# Nanobody substitutions against a lipoyl-binding domain

The target is a lipoyl-binding domain-containing protein from Pseudomonadota, possibly one domain of a longer chain.

Target sequence: MIYKLLVPGPIDDVEQVRVLEWHGEEGHAFAQGELVVELETHKALVEVRAGQAGILRSVISREGDWVDIGSPLGLLSDKADEPVPESLEELAEMALSFEVS

Starting nanobody (VHH): QVQLVESGGGLVQAGGSLRLSCAASGFTYPIKKLWWYRQAPGKEREWVAAIFLDEGLIWYADSVKGRFTISRDNAKNTVYLQMNSLKPEDTAVYYCNVEVQTPGGKKEDYWGQGTQVTVSA

Here is the predicted structure of the unmutated complex.
Amino acid sequence: MIYKLLVPGPIDDVEQVRVLEWHGEEGHAFAQGELVVELETHKALVEVRAGQAGILRSVISREGDWVDIGSPLGLLSDKADEPVPESLEELAEMALSFEVS
Amino acid sequence: QVQLVESGGGLVQAGGSLRLSCAASGFTYPIKKLWWYRQAPGKEREWVAAIFLDEGLIWYADSVKGRFTISRDNAKNTVYLQMNSLKPEDTAVYYCNVEVQTPGGKKEDYWGQGTQVTVSA
């Protein structure tokens, strides 16, 4: 199955975040609970962890990008070689947890 | 002499439309991914939309989804950004950025000079 990882929210008084660091490159297998990507606001760090296991297939929002809450960060999959469907609007959301510090 | 040239910017009233072009020339290796960014005065440059050219996958920032559309003309090596229902908050310099993958697996990216879009109330 292919999943879209979205910028988590709501975050108080935040409309956009900057992608600070991806903790793996395309092809990396993340375990449940593993840190996937760090984001930042003007005053806080946001740590995004996998809520389910997944393989990073594509980085959509790159390190240094400012992106809206709810915008796509990347695609993950259950299997390394799964075909990506033509319609992204129908993709399930990647389960995640996040912490604002 | 690699070049990316944005064009199609201008002044338009709110509710209007513009079509931006990003024309690529001089690239030795195929362009794989293309992003549109924008930067408003006094703000950080932000991601607007992306296309992965081999897969044909397209993404939009939430703030432009439903209003902006990416398309491409492979024969002209050009990607377009159709901007409809423009709002004053869309006022910015719009940039295209492309990623190529060179032999040996190294990724390089290139930026255009930008095109100004101004949306008046």

The site spans target strand residues, including Ser58, Asp65 and Trp66, and loop residues, including Glu26, Ile60, Arg62, Val84 and Leu88. Numbering runs sequentially along each chain, following no antibody scheme.

All structures and binding effects here are computed, not measured. Each step alters the incumbent, the best nanobody so far, and is compared with it.

## Step 1: p.Ile58Thr

Binder Ile58, in CDR2, grazes target Leu88. What does a smaller, polar threonine do?

Prediction: The substitution is predicted to be neutral, and the incumbent stays. Threonine also grazes Leu88, suggesting that this side chain contributes little.

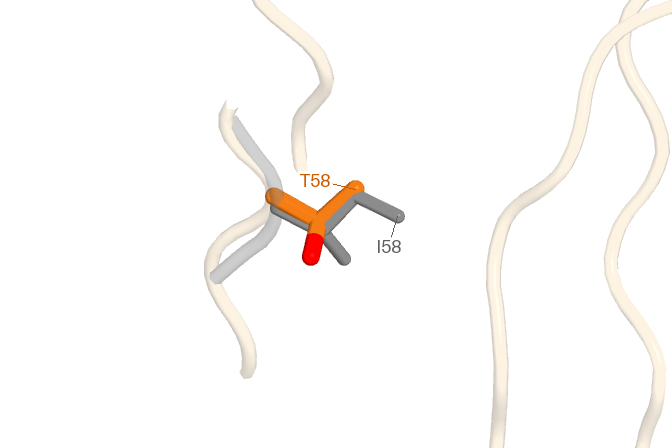
Position 58 in p.Ile58Thr, with no target residue close enough to draw; close-ups show old side chains gray, new ones orange and target residues blue. Throughout, dashed lines are the polar contacts of just the one model drawn; a bond that most other predictions lack is treated as absent in the text.

## Step 2: p.Phe52Asn

Phe52, in CDR2, packs against target Ser58 and Ile60. How does asparagine compare?

Prediction: The variant ranks lower and cannot be placed reliably. Asparagine may be too short to make up for the ring's packing.

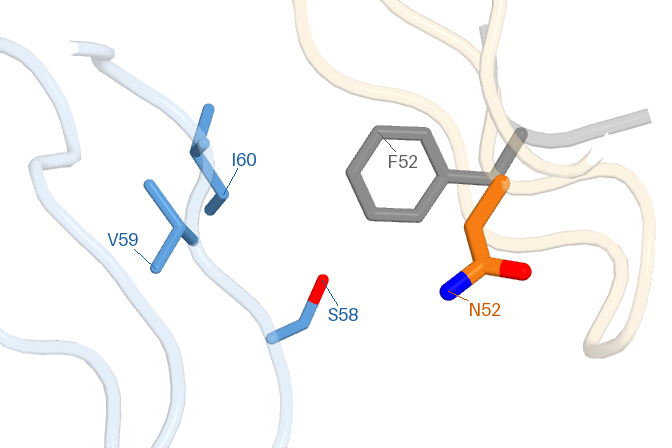
p.Phe52Asn beside target Ser58, Val59 and Ile60.

## Step 3: p.Trp35Gln

Trp35, in CDR1, hydrogen-bonds to the backbone of target Ile60 and rests against Arg62. Can glutamine stand in?

Prediction: This is a poorer predicted binder, with an uncertain pose. Glutamine can donate a hydrogen bond but probably lacks the indole's rigid breadth.

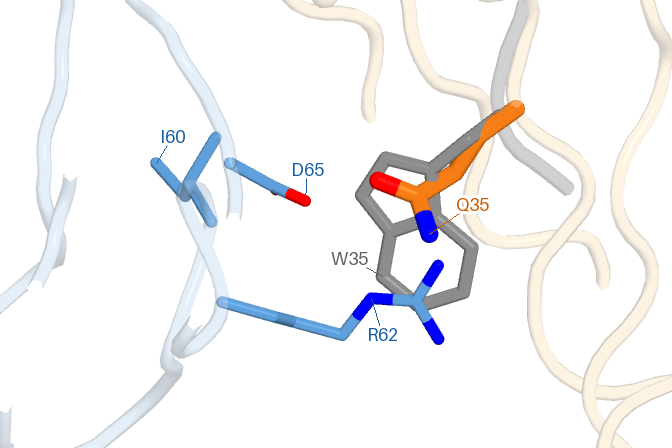
p.Trp35Gln beside target Ile60, Arg62 and Asp65.

## Step 4: p.Leu57Lys + p.Asn97Pro

Leu57 (CDR2) lies against target Val84 and Leu88, while Asn97 (CDR3) hydrogen-bonds to target Arg62. What follows from lysine and proline?

Prediction: A predicted loss, without a dependable pose. Lysine puts charge beside nonpolar residues and proline removes a hydrogen-bonding amide; either could be responsible.

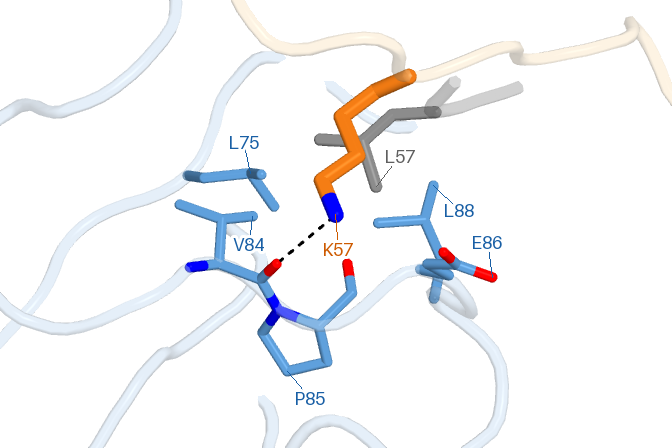
p.Leu57Lys beside target Leu75, Val84, Pro85, Glu86 and Leu88.

## Step 5: p.Trp35Ser

Trp35 engages target Ile60 and Arg62. How does a small hydroxyl side chain fare?

Prediction: Serine is predicted to be deleterious, and the binding geometry is unresolved. It likely reaches neither partner.

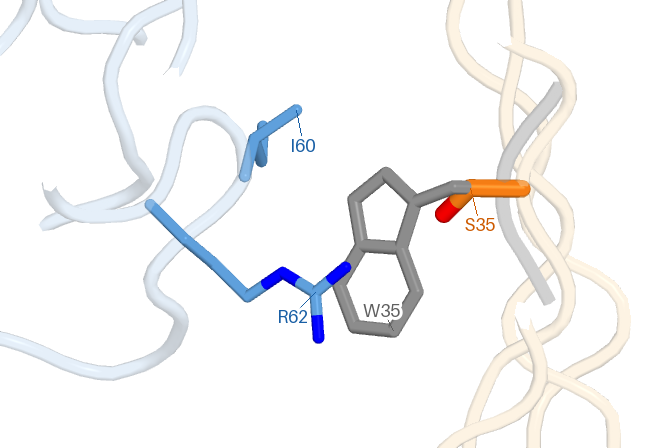
p.Trp35Ser beside target Ile60 and Arg62.

## Step 6: p.Glu99Lys

Glu99, in CDR3, only brushes target Arg62. What does reversing its charge do?

Prediction: The variant is predicted to bind more weakly, and no trustworthy pose emerges. Lysine may repel the arginine that glutamate attracted.

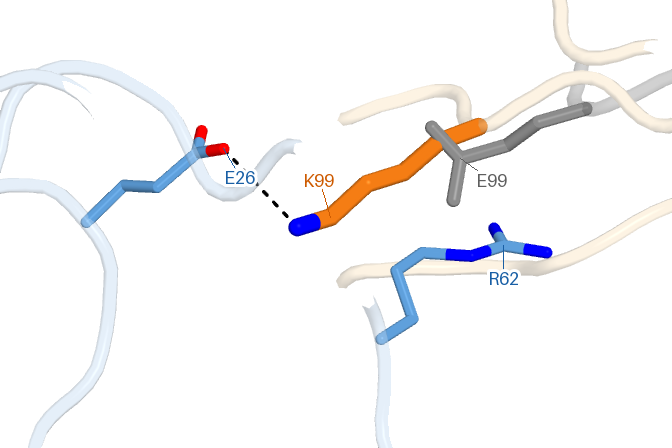
p.Glu99Lys beside target Glu26 and Arg62.

## Step 7: p.Glu99Tyr

Glu99 sits at the edge of target Arg62. Would an aromatic ring suit this spot?

Prediction: Tyrosine ranks lower, with its placement in doubt. Rings can stack against arginine, but the negative charge may matter more here.

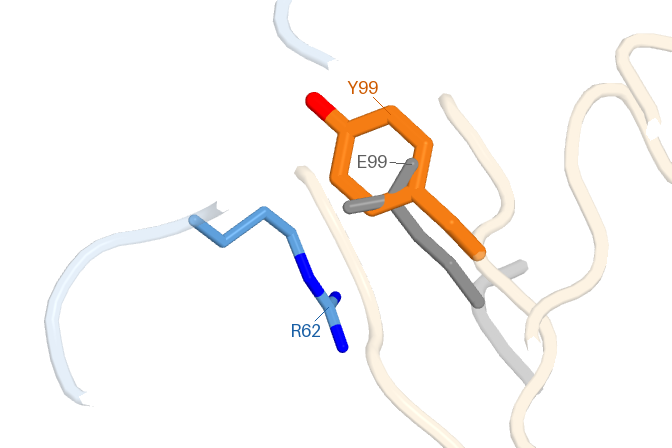
p.Glu99Tyr beside target Arg62.

## Step 8: p.Glu99Ile

How does nonpolar isoleucine compare with Glu99 and its light contact with target Arg62?

Prediction: Another predicted loss, again without a reliable complex. All three replacements remove the carboxylate, suggesting that charge counts even where contact is slight.

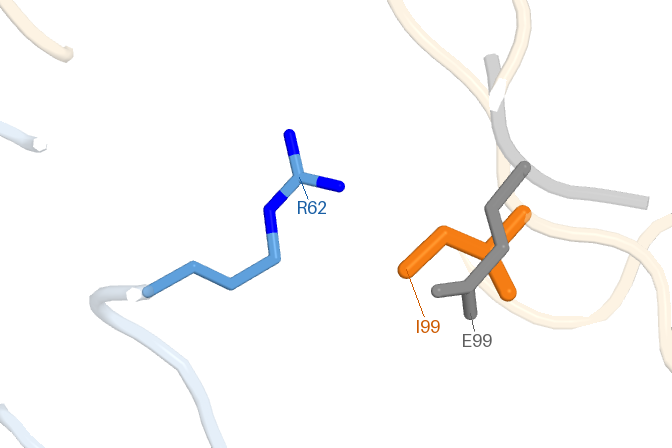
p.Glu99Ile beside target Arg62.

## Step 9: p.Trp59Arg

Trp59, in CDR2, covers target Ile60, Pro72, Leu75 and Leu88. What happens with arginine, another large residue?

Prediction: It is a poorer predicted binder, with no settled pose. A charged, flexible chain probably fits this hydrophobic patch badly.

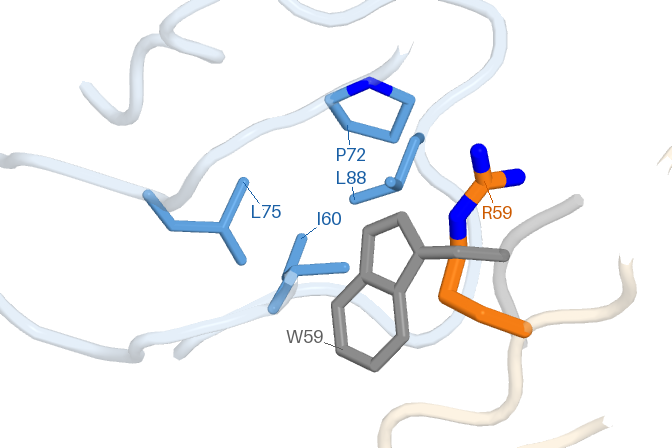
p.Trp59Arg beside target Ile60, Pro72, Leu75 and Leu88.

## Step 10: p.Trp35Ile + p.Phe52Leu

Trp35 meets target Ile60 and Arg62; Phe52 meets target Ser58 and Ile60. Can aliphatic residues replace both rings?

Prediction: The pair ranks lower, and its docking is uncertain. Losing Trp35 might suffice, given the earlier steps, but leucine's effect is not isolated.

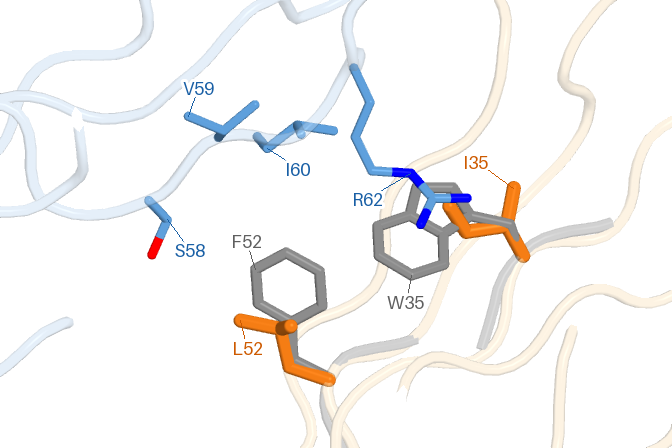
p.Trp35Ile + p.Phe52Leu beside target Ser58, Val59, Ile60 and Arg62.

## Step 11: p.Glu55Leu

Glu55, in CDR2, has no persistent contact with the target. What does leucine do here?

Prediction: A predicted gain makes this the new incumbent. Leu55 lightly touches target Ser58 and Val84, a spot that may prefer nonpolar character to charge. Binder Lys33 and Glu44 gain hydrogen bonds to target Ser58 and Trp66 respectively, while some framework contacts lapse.

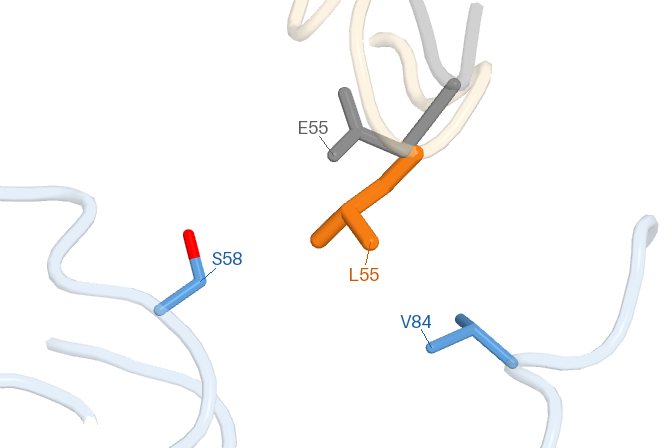
p.Glu55Leu beside target Ser58 and Val84.

## Step 12: p.Leu53Phe

Leu53, in CDR2, makes no lasting target contact. Does phenylalanine change anything?

Prediction: The variant ranks far higher and becomes the incumbent, retaining Leu55. Phe53 has no steady partner either, so contacts do not explain the result.

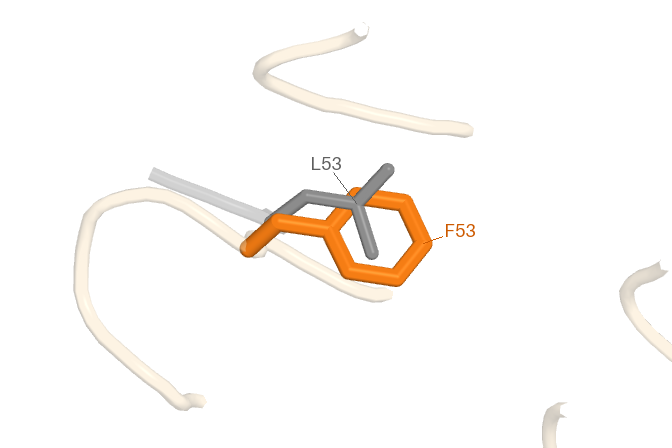
p.Leu53Phe, with no target residue close enough to draw.

## Step 13: p.Phe52Asn + p.Gly104Ser

Phe52 now packs against target Ile60, while Gly104 (CDR3) has no stable target contact. How do asparagine and serine fare together?

Prediction: The predicted loss is large. Asn52 hydrogen-bonds to target Ser58, but binder Lys33 loses its bond there, and Ser104 finds no partner. The new bond may not repay the lost packing, though serine could also contribute.

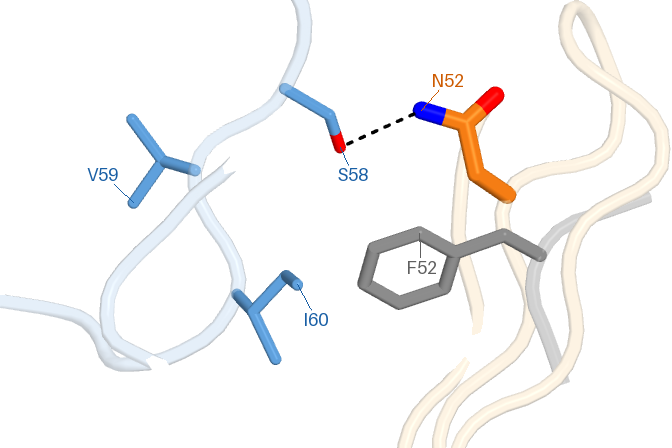
p.Phe52Asn beside target Ser58, Val59 and Ile60.

## Step 14: p.Ile58Tyr

Binder Ile58 just reaches target Leu88. What does a bulky tyrosine do?

Prediction: It is predicted to be deleterious. Tyrosine likewise only skims Leu88, leaving the decline unexplained by contacts.

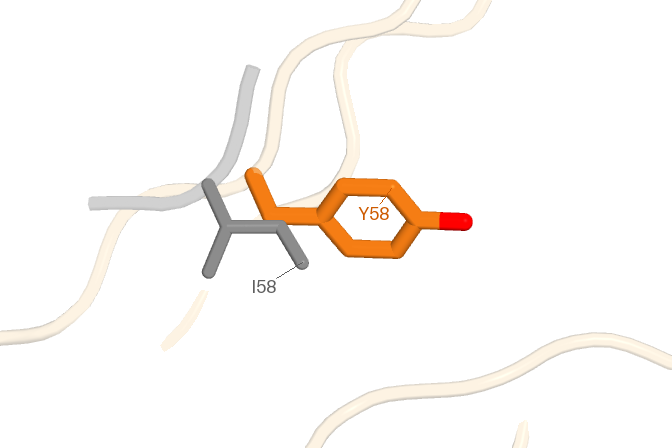
p.Ile58Tyr, with no target residue close enough to draw.

## Step 15: p.Phe52Tyr + p.Leu57Phe

Phe52 rests on target Ile60, and Leu57 on target Val84 and Leu88. What if both grow?

Prediction: The variant ranks much lower and lacks a credible pose. Crowding is plausible, but cannot be assigned to either substitution.

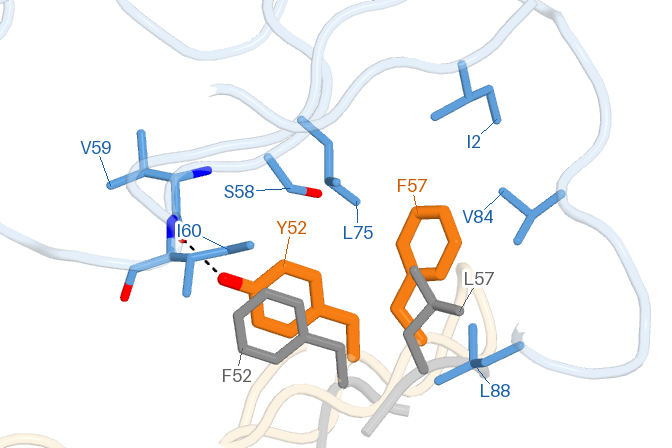
p.Phe52Tyr + p.Leu57Phe beside target Ile2, Ser58, Val59, Ile60, Leu75, Val84 and Leu88.

## Step 16: p.Trp35Phe

Trp35 bonds to the backbone of target Ile60 and packs against Arg62. How does a different aromatic compare?

Prediction: The variant is predicted to bind far more weakly. Phe35 still packs against Arg62 but has no ring NH for the backbone bond, and binder Trp47 loses a hydrogen bond to target Ser61. The position appears to need both bulk and a donor.

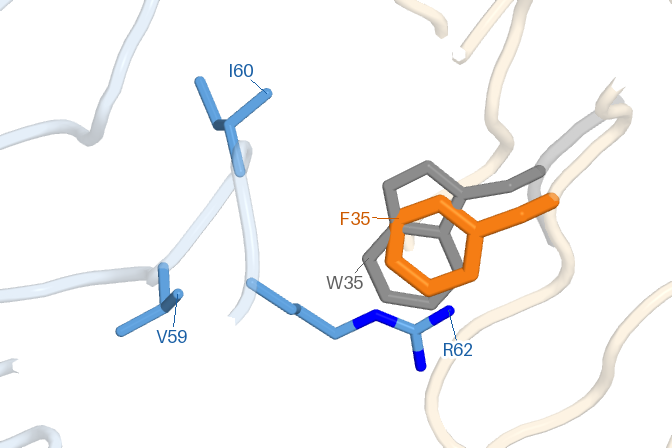
p.Trp35Phe beside target Val59, Ile60 and Arg62.

## Step 17: p.Lys33Gly + p.Leu55Val

Lys33 (CDR1) forms a salt bridge with target Glu26 and a hydrogen bond with Ser58. Leu55 grazes target Ser58, Leu75 and Val84. What does shortening both do?

Prediction: This is a much poorer predicted binder, with no reliable placement. Losing lysine's polar contacts is a likely cause, although valine's shorter reach may share responsibility.

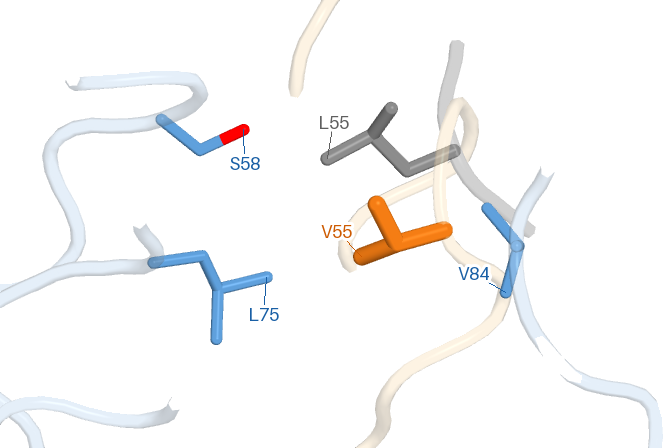
p.Leu55Val beside target Ser58, Leu75 and Val84.

## Step 18: p.Leu55Ile

Leu55 lightly contacts target Ser58, Leu75 and Val84. Does moving its branch point matter?

Prediction: The change is predicted to be neutral, so leucine stays. Ile55 packs against Val84, suggesting that either isomer suits this surface.

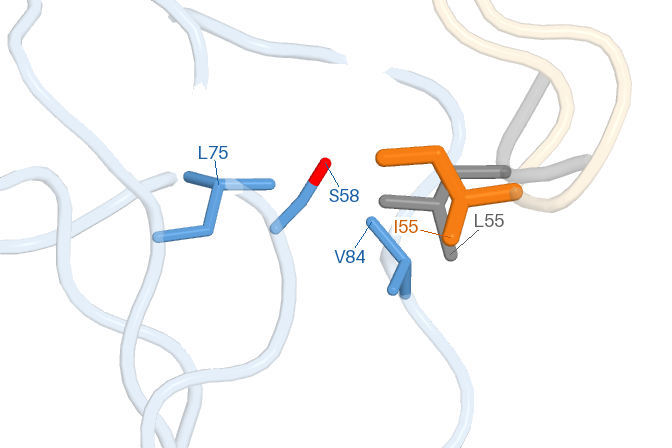
p.Leu55Ile beside target Ser58, Leu75 and Val84.

## Step 19: p.Lys32Arg + p.Phe52Gln

Lys32 (CDR1) has no consistent target contact, and Phe52 packs against target Ile60. What do arginine and glutamine bring?

Prediction: The pair is predicted to be beneficial and becomes the incumbent. Arg32 forms a salt bridge with target Glu26, and Gln52 hydrogen-bonds to target Ser58. Binder Leu57 gains packing against target Leu75, while binder Lys33 loses its Ser58 bond. Asn52 also bonded to Ser58 in a design that ranked far lower, so the salt bridge or glutamine's length may make the difference; neither is isolated.

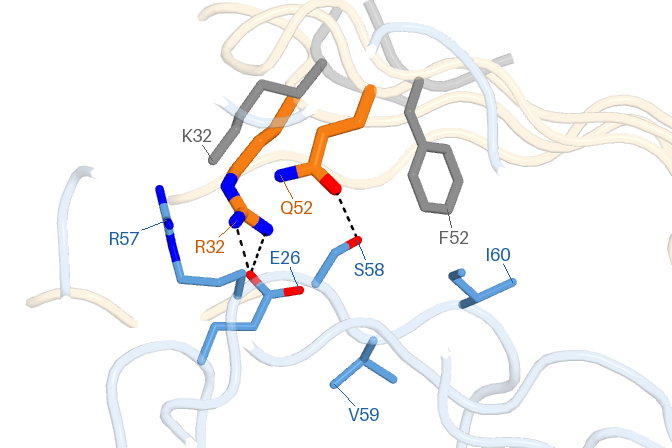
p.Lys32Arg + p.Phe52Gln beside target Glu26, Arg57, Ser58, Val59 and Ile60.

## The resulting design

The best design carries p.Lys32Arg + p.Phe52Gln + p.Leu53Phe + p.Glu55Leu. It ranks far higher than the start, and its interface is predicted with confidence.

Final sequence: QVQLVESGGGLVQAGGSLRLSCAASGFTYPIRKLWWYRQAPGKEREWVAAIQFDLGLIWYADSVKGRFTISRDNAKNTVYLQMNSLKPEDTAVYYCNVEVQTPGGKKEDYWGQGTQVTVSA

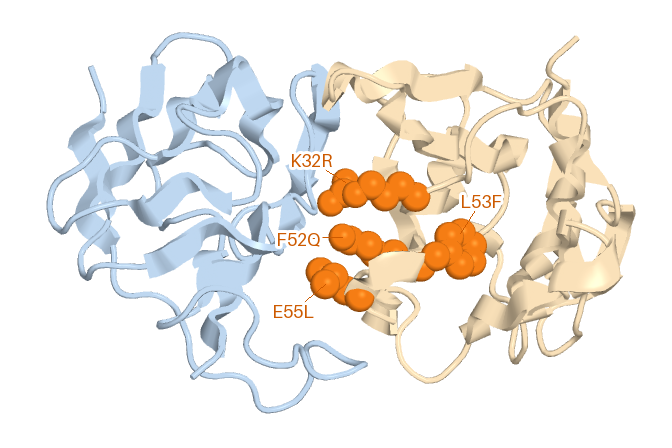
The final complex, with the target pale blue, the binder pale orange and side chains differing from the start as orange spheres.

## What this target wants

Around target Ile60 and Arg62, the predictions favor tryptophan at binder position 35, for its broad ring and backbone hydrogen bond. Binder Tyr37 and Asn97 add hydrogen bonds to Arg62, and acidic Glu99 is preferred nearby.

The target's hydrophobic stretch of Ile60, Pro72, Leu75, Val84 and Leu88 is met by binder Trp47, Trp59, Leu57 and leucine or isoleucine at 55. Target Glu26 pairs with positive side chains at binder positions 32, 33 and 107. Glutamine at binder position 52 is favored together with Arg32, and Phe53 is favored for reasons the contacts do not reveal.

In the binder, the predictions argue against replacing Trp35, removing the charge at 99, or placing asparagine at 52, tyrosine at 58 or arginine at 59. Replacing Lys33, Leu57 or Asn97 also looks risky, although each was tested only alongside another substitution.